The target is a sulfotransferase domain-containing protein from Paracoccaceae. Its site combines a helix around S20 with several loops, including the stretches from R16 to M18, P36 to K46 and R214 to T219.

Target sequence: MSRVNAADILCIGAQRSMTSWLHHAMSAHPGTWAFPNFEPVTSTSKEAHYWDWNLKRGDDWYRVLMRPLKDELQGLDFTPDYAFLNTEHIAHCKALNPEAKVIYILRDPLARALSAQRMHSMWASQNAAAEDYKITYGDAFLKKCAQARIWEHGAYSANIRRWRRQYPDLLVLNFEDLAADPLAGLKTVLQHCGLGFEALPTADQERITSRAARVIWQTPAYAIDADALHFLHGATWNERRRTEEETGLRFAEGAGLLEGLA

Starting nanobody: EVQLVESGGGVVQPGGSLRLSCAASGSTFPFDYMYWYRQAAGIERELIATIVIDGETDYVDSVKGRFTISRDNSENTMYLQMNSLRAEDTGLYYCAAKLFTAFGDLKYWGQGTLVTVSS

This is the structural model for those sequences.
Amino acid sequence: MSRVNAADILCIGAQRSMTSWLHHAMSAHPGTWAFPNFEPVTSTSKEAHYWDWNLKRGDDWYRVLMRPLKDELQGLDFTPDYAFLNTEHIAHCKALNPEAKVIYILRDPLARALSAQRMHSMWASQNAAAEDYKITYGDAFLKKCAQARIWEHGAYSANIRRWRRQYPDLLVLNFEDLAADPLAGLKTVLQHCGLGFEALPTADQERITSRAARVIWQTPAYAIDADALHFLHGATWNERRRTEEETGLRFAEGAGLLEGLA
Amino acid sequence: EVQLVESGGGVVQPGGSLRLSCAASGSTFPFDYMYWYRQAAGIERELIATIVIDGETDYVDSVKGRFTISRDNSENTMYLQMNSLRAEDTGLYYCAAKLFTAFGDLKYWGQGTLVTVSS
């Protein structure tokens, strides 16, 4: 029988919110499968980039990319740019992946925007050392926010509404909860995806637990001036409030960043 | 800061062998992916071999069977054993590495080591 989905498990974002950790941890589960690395066409074995980079390659390409050697395995596509796909592309995704499980990890909007600005500053400066680069408010800063799609990645409420039209069981997670107890968060995702943990052989449980405990917090540490940080705060304040109201999640990380300005 | 330094390049006759090394400093974490790229004059840099943290490897067809990528996670070092070298293997060979962090992927590049295959 033909596979129902091209991809079985989608993580749609958010950029800078533990999606790489989650992919790595889930890849340890014997029921999952990660497609081969085809850089620069894909990004590692994690991000297929079908709807943003590879749409012209066509559906057959995506189905072949995502097809595991064993039909019972669940294929992973964890492309953070999918969060802000338009309605037509999400409907297209639903047509290819009618029974996929979809995951969205949310992070404090200010903290995520700052982290994304630092990442794009590292890329734009060709990996400048932290002491040699400072993020300063101005035209270049604003253009980088736009070019890097920082606002679209962080438009949580709108992104959730569009995705839930096609995937009403979309799993929304809090980055702060996941960071505080990565194994518990992983088990929540596995349960959502219909993947067992407690029934696995001990060796598999131990491998998964060990992989989940490997959390690397390294990130570009570029200094940011107060004007740029205040701008990010003002630009993300409404989204934080709206998302907390609509999801019941609570974001604490941003308050600590603002206290550093006092 | 993380720094990748390639070594082992040189001049060799067709059919010969070279072993490239890529030593990392500034990171105590083993990288999730490590790569060898090469760049011939006037051509875009191309990925030729990949090795994952658990030892799984992949190669482009033009080097498969002739090149072997390996890594030593305890020394944070990667190697490329190049056998049966051909003139078209001439170029700058770059080490690259990815680290999967809680915040996303970080990718680092080395400076390159020159390999020349000529009679």

Residues are numbered sequentially along each chain, without an antibody numbering scheme. All structures and outcomes here are computed rather than measured, so real binding may differ.

In the starting design, the nanobody's CDR3 loop supplies most contacts, with its F103 lying against target R107, F175, W217 and T219. CDR1 helps out, with binder D32 forming a salt bridge to target R214. Each design is made from the best one so far, called the parent, and compared with it.

## Design 1: V52A/D58F/F100I

Q: What happens with V52A and D58F in CDR2, plus F100I in CDR3?

A: Computed binding goes up sharply. Binder F58 rests on target P36, where the aspartate only grazed N37. Binder I100 keeps the contact with target S20 but trades T44 for H24, and A52 just brushes target R211.

The pose shifts too. Binder Y33 gains a hydrogen bond to target H24 and D54 a salt bridge to target R207, while K98 loses its bridge to target E39. No single substitution can take the credit, and all three carry forward into the new parent.

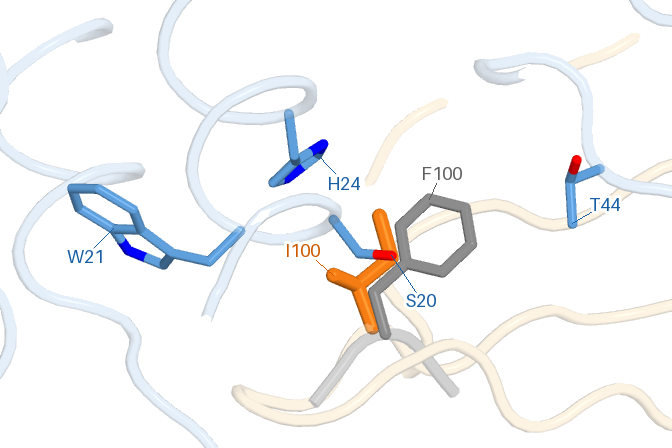
F100I beside target S20, W21, H24 and T44, with the old side chain gray, the new one orange and target residues blue. Only one of the repeated predictions is pictured each time, with dashes for its possible hydrogen bonds; some don't hold up in repeat predictions, and the text doesn't count them.

## Design 2: E56G/F58D/I100F

Q: What if binder positions 58 and 100 revert while E56 in CDR2 becomes glycine?

A: This design is predicted to bind much more weakly. Glycine cannot make the salt bridges that E56 formed with target R207 and R211. Binder D58 finds target K70 in place of P36, and F100 touches target H24 but no longer S20. The pose moves, and binder Y33 loses its hold on H24. Lost charge pairing and altered packing may both contribute, and the parent stays.

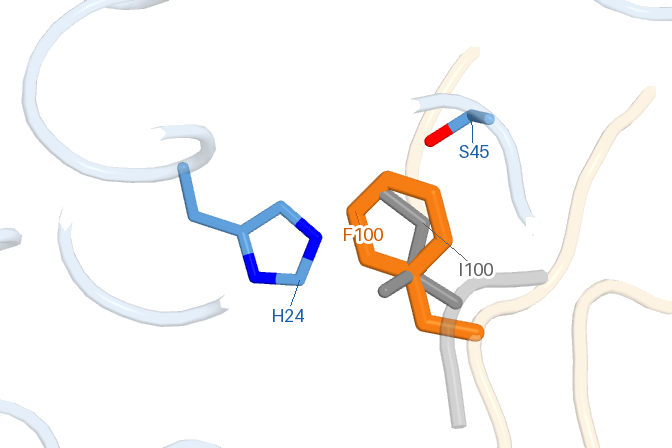
I100F near target H24 and S45, with the old binder laid onto the new pose.

## Design 3: I100V

Q: How does trimming one carbon from binder I100 play out?

A: The modelled interaction gets much stronger. Valine sits against the same target residues as isoleucine, S20 and H24, so the local contacts do not explain the size of the gain. Elsewhere, binder Y33 adds a hydrogen bond to target R211. Perhaps the smaller side chain fits the helix more comfortably and lets neighboring loops settle. This design becomes the parent.

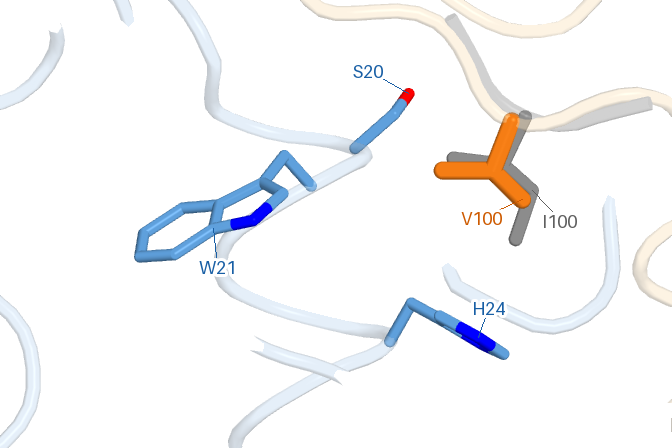
I100V next to target S20, W21 and H24.

## Design 4: V100H

Q: What does a histidine ring do at the same CDR3 position?

A: V100H ranks far lower than the parent. Histidine meets target H24 but gives up S20, and the nanobody shifts. Binder Y33 loses its hydrogen bonds to target H24 and R211 and leans on N37 instead. A larger, more polar side chain seems a poor match for this spot on the helix, so valine stays.

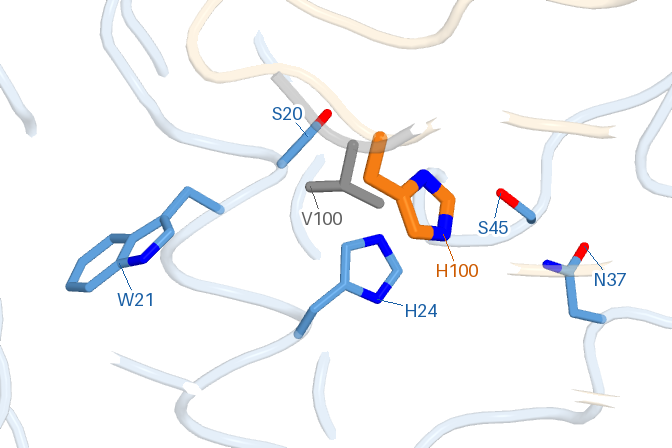
V100H among target S20, W21, H24, N37 and S45.

## Design 5: F29P/D54Y/F58M

Q: How does F29P in CDR1 fare alongside D54Y and F58M in CDR2?

A: The combination is predicted to be very harmful. Binder D54 formed salt bridges with target R207 and R211, whereas the neutral tyrosine only lies against R211. Nearby binder E56 also loses its bridge to R207. M58 has no stable partner to replace target P36, although P29 still touches target I216. The lost charge pairing is a plausible cause, but it is not tested alone. Nothing carries forward.

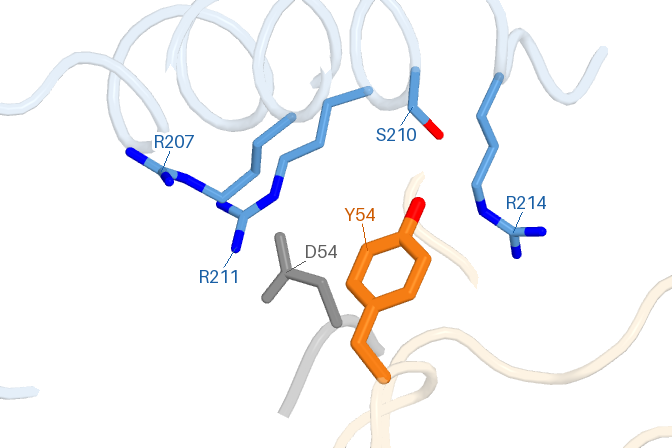
D54Y with target R207, S210, R211 and R214.

## Design 6: F29H/D54Y/G104R

Q: And if D54Y comes with F29H in CDR1 and G104R in CDR3?

A: Computed binding drops steeply. Binder position 54 again loses its salt bridges, with the tyrosine now against target S210. H29 keeps the contact with target I216. Binder R104 reaches target W123, where glycine only skimmed R16 and S20, and binder Y33 loses its hydrogen bond to target H24. Removing an acid and adding a base probably suits this arginine-rich site poorly. The parent is kept.

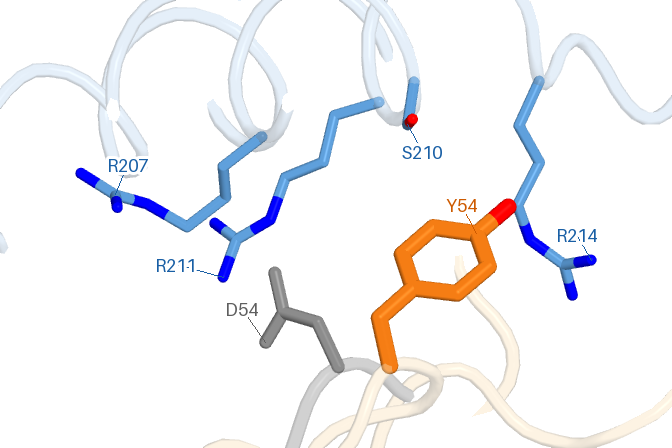
D54Y in this design, shown with target R207, S210, R211 and R214.

## Design 7: D105H

Q: What comes of swapping the CDR3 aspartate for histidine?

A: The modelled interaction gets much weaker. Binder D105 hydrogen-bonds to target S20 and rests against T44, while histidine keeps only the T44 contact. The bond from binder Y33 to target R211 disappears as well. Since this substitution stands alone, it suggests that a short hydrogen-bond acceptor is valuable here. D105 remains.

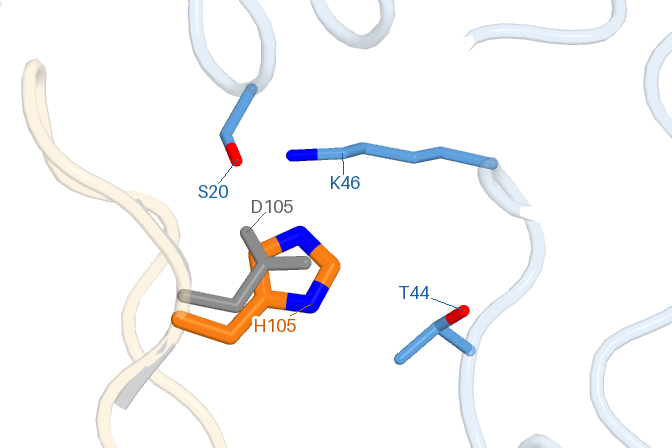
D105H beside target S20, T44 and K46.

## Design 8: F29Y/Y33L/F58E

Q: What follows from changing three aromatic residues, two in CDR1 and one in CDR2?

A: The design ranks far below the parent and is set aside. Leucine lacks the hydroxyl that let binder Y33 hydrogen-bond to target H24 and R211, and it only grazes N37. Binder E58 contacts target F38 instead of P36, and E56 loses its salt bridge to target R211. Y29 stays on target I216. Y33L is the most obvious suspect, though the other substitutions may share the cost.

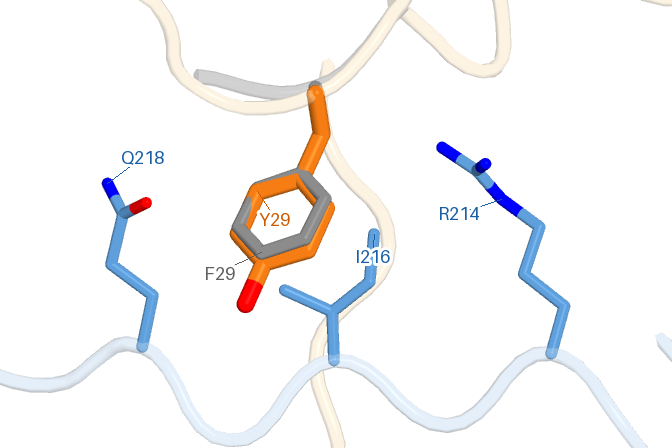
F29Y near target R214, I216 and Q218.

## Design 9: P30Q/F31D/F103L

Q: What is the effect of P30Q and F31D in CDR1 together with F103L in CDR3?

A: Predicted binding is far weaker. The model cannot place this variant reliably, so there are no new contacts to interpret. In the parent, binder P30 makes a backbone hydrogen bond to target R214, which F31 lightly touches. F103 nestles among target R16, R107, F175, W217 and T219. Leucine may fill that space poorly, but the CDR1 changes could also disturb their own loop. The parent stands.

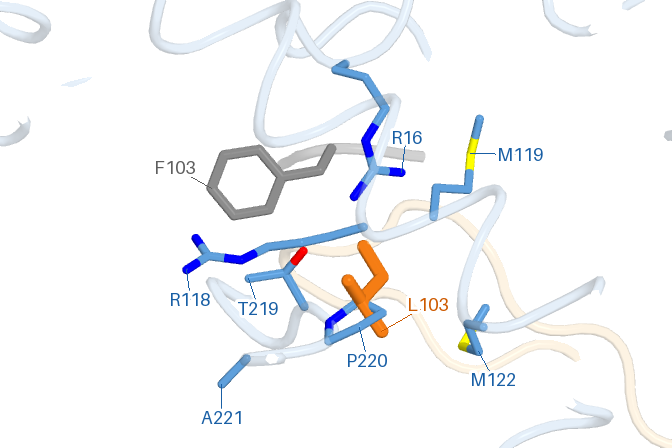
F103L with the variant laid onto the parent's pose, showing target R16, R118, M119, M122, T219, P220 and A221.

## Design 10: V100Q

Q: How does a flexible, polar glutamine compare with valine at binder position 100?

A: V100Q is predicted to be strongly harmful. Valine's packing against target S20 and H24 gives way to glancing contacts with H24 and I216. As with histidine, the pose shifts and binder Y33 loses its bonds to target H24 and R211. The position appears to favor a compact nonpolar side chain, and valine is retained.

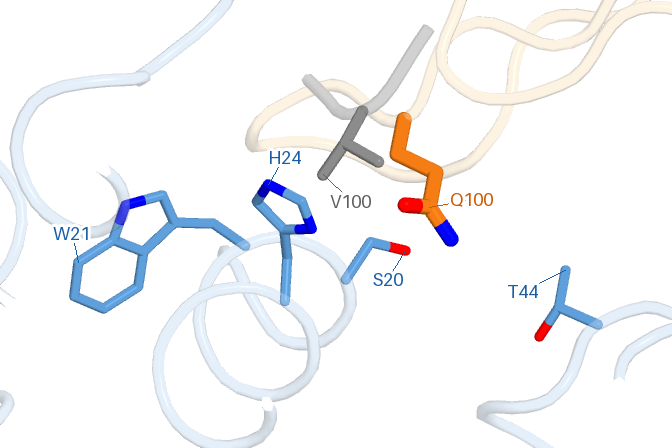
V100Q with target S20, W21, H24 and T44.

## Design 11: P30S

Q: What changes when the CDR1 proline becomes serine?

A: Computed binding is about the same. Both residues hydrogen-bond to target R214 through the binder's backbone, which probably explains why this side-chain swap matters little. With no clear gain, the parent keeps proline.

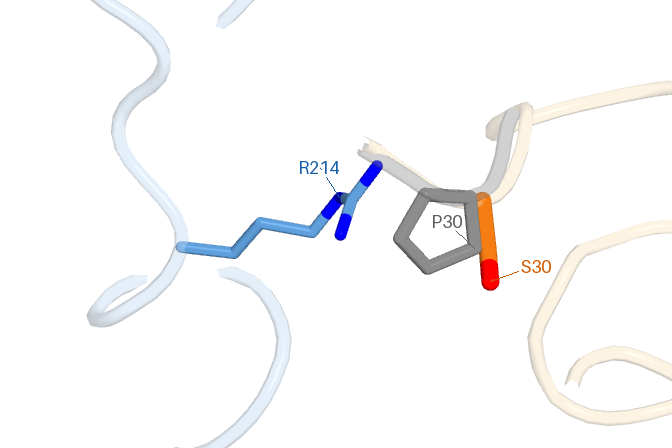
P30S beside target R214.

## Design 12: T28I/P30A/V100I

Q: Where do T28I and P30A in CDR1 lead when isoleucine returns to position 100?

A: This variant is predicted to bind much more weakly, although the contacts hardly show why. Binder position 28 still has no lasting partner, A30 keeps the backbone bond to target R214, and I100 meets target S20 and H24. The binder's framework residue E44 does lose touch with target P40. Design 3 showed valine well ahead of isoleucine, so that reversal could account for the drop. The parent is unchanged.

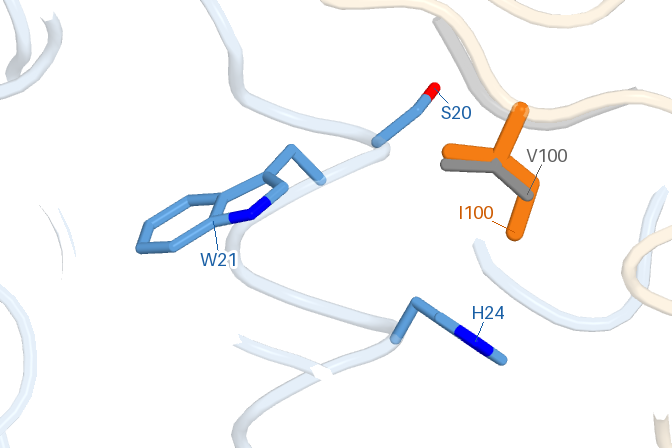
V100I against target S20, W21 and H24.

## Design 13: G104N

Q: What happens when the CDR3 glycine gains an asparagine side chain?

A: The modelled interaction weakens greatly. Binder N104 makes a backbone hydrogen bond to target S20, which glycine only brushed, but both neighbors pay for it. F103 loses its backbone bond to target R16, and D105 loses its bond to target S20. Glycine's small size or flexibility probably lets this loop seat properly, and it stays in the parent.

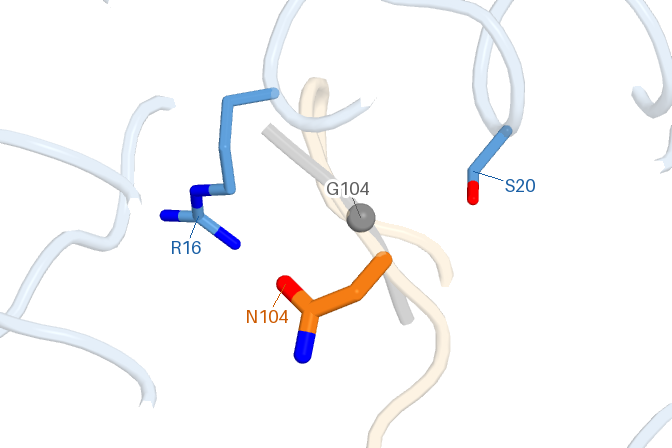
G104N near target R16 and S20.

## Design 14: L106Q

Q: How does glutamine do in place of CDR3's L106?

A: L106Q is predicted to be harmless, ranking about level with the parent. Leucine lies against target Q218, while glutamine hydrogen-bonds to it, and binder D105 adds a backbone bond to target S20. The polar contacts seem to make up for the lost packing without improving on it, so leucine is kept.

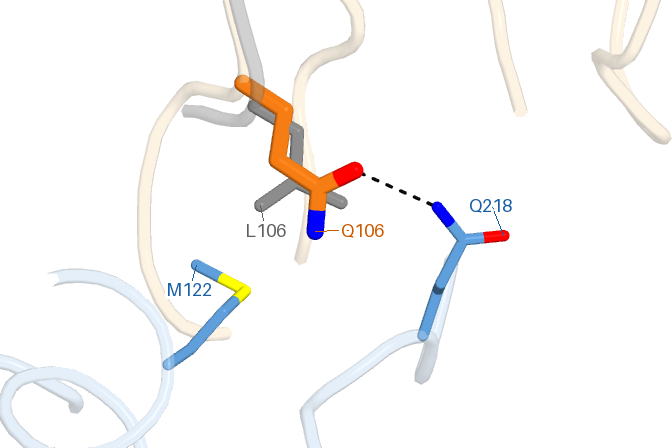
L106Q with target M122 and Q218.

## What this target wants

The best design overall is design 3, which carries V52A/D58F/F100V relative to the start and is predicted to bind far more tightly.

Final sequence: EVQLVESGGGVVQPGGSLRLSCAASGSTFPFDYMYWYRQAAGIERELIATIAIDGETFYVDSVKGRFTISRDNSENTMYLQMNSLRAEDTGLYYCAAKLVTAFGDLKYWGQGTLVTVSS

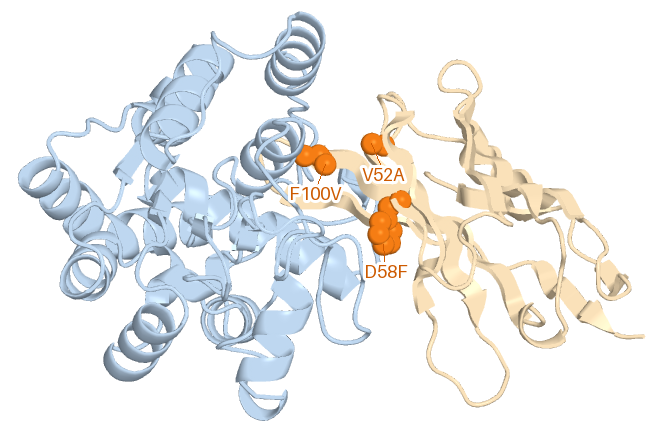
The whole final complex, with the target pale blue, the binder pale orange and side chains that differ from the start as orange spheres.

The predictions favor a closely fitting CDR3. Binder position 100 does best with a small, nonpolar valine against target S20 and H24, well ahead of isoleucine, histidine or glutamine. Glycine is favored at 104, and aspartate at 105 for its bond to target S20. Beside them, binder A102 makes backbone bonds with target M18 and I216, and the F103 ring sits among the target's aromatic residues and arginines.

Outside CDR3, the model favors acids at binder 54 and 56 facing target R207 and R211, a tyrosine at 33 linking target H24 and R211, and a phenylalanine at 58 on target P36. These preferences, like that for F103, are less certain because they come from combined substitutions. Serine at binder 30 and glutamine at 106 are tolerated. The changes the predictions disfavor are extra bulk at 100 or 104, loss of the acids at 54, 56 and 105, and those that pull Y33 away from its partners.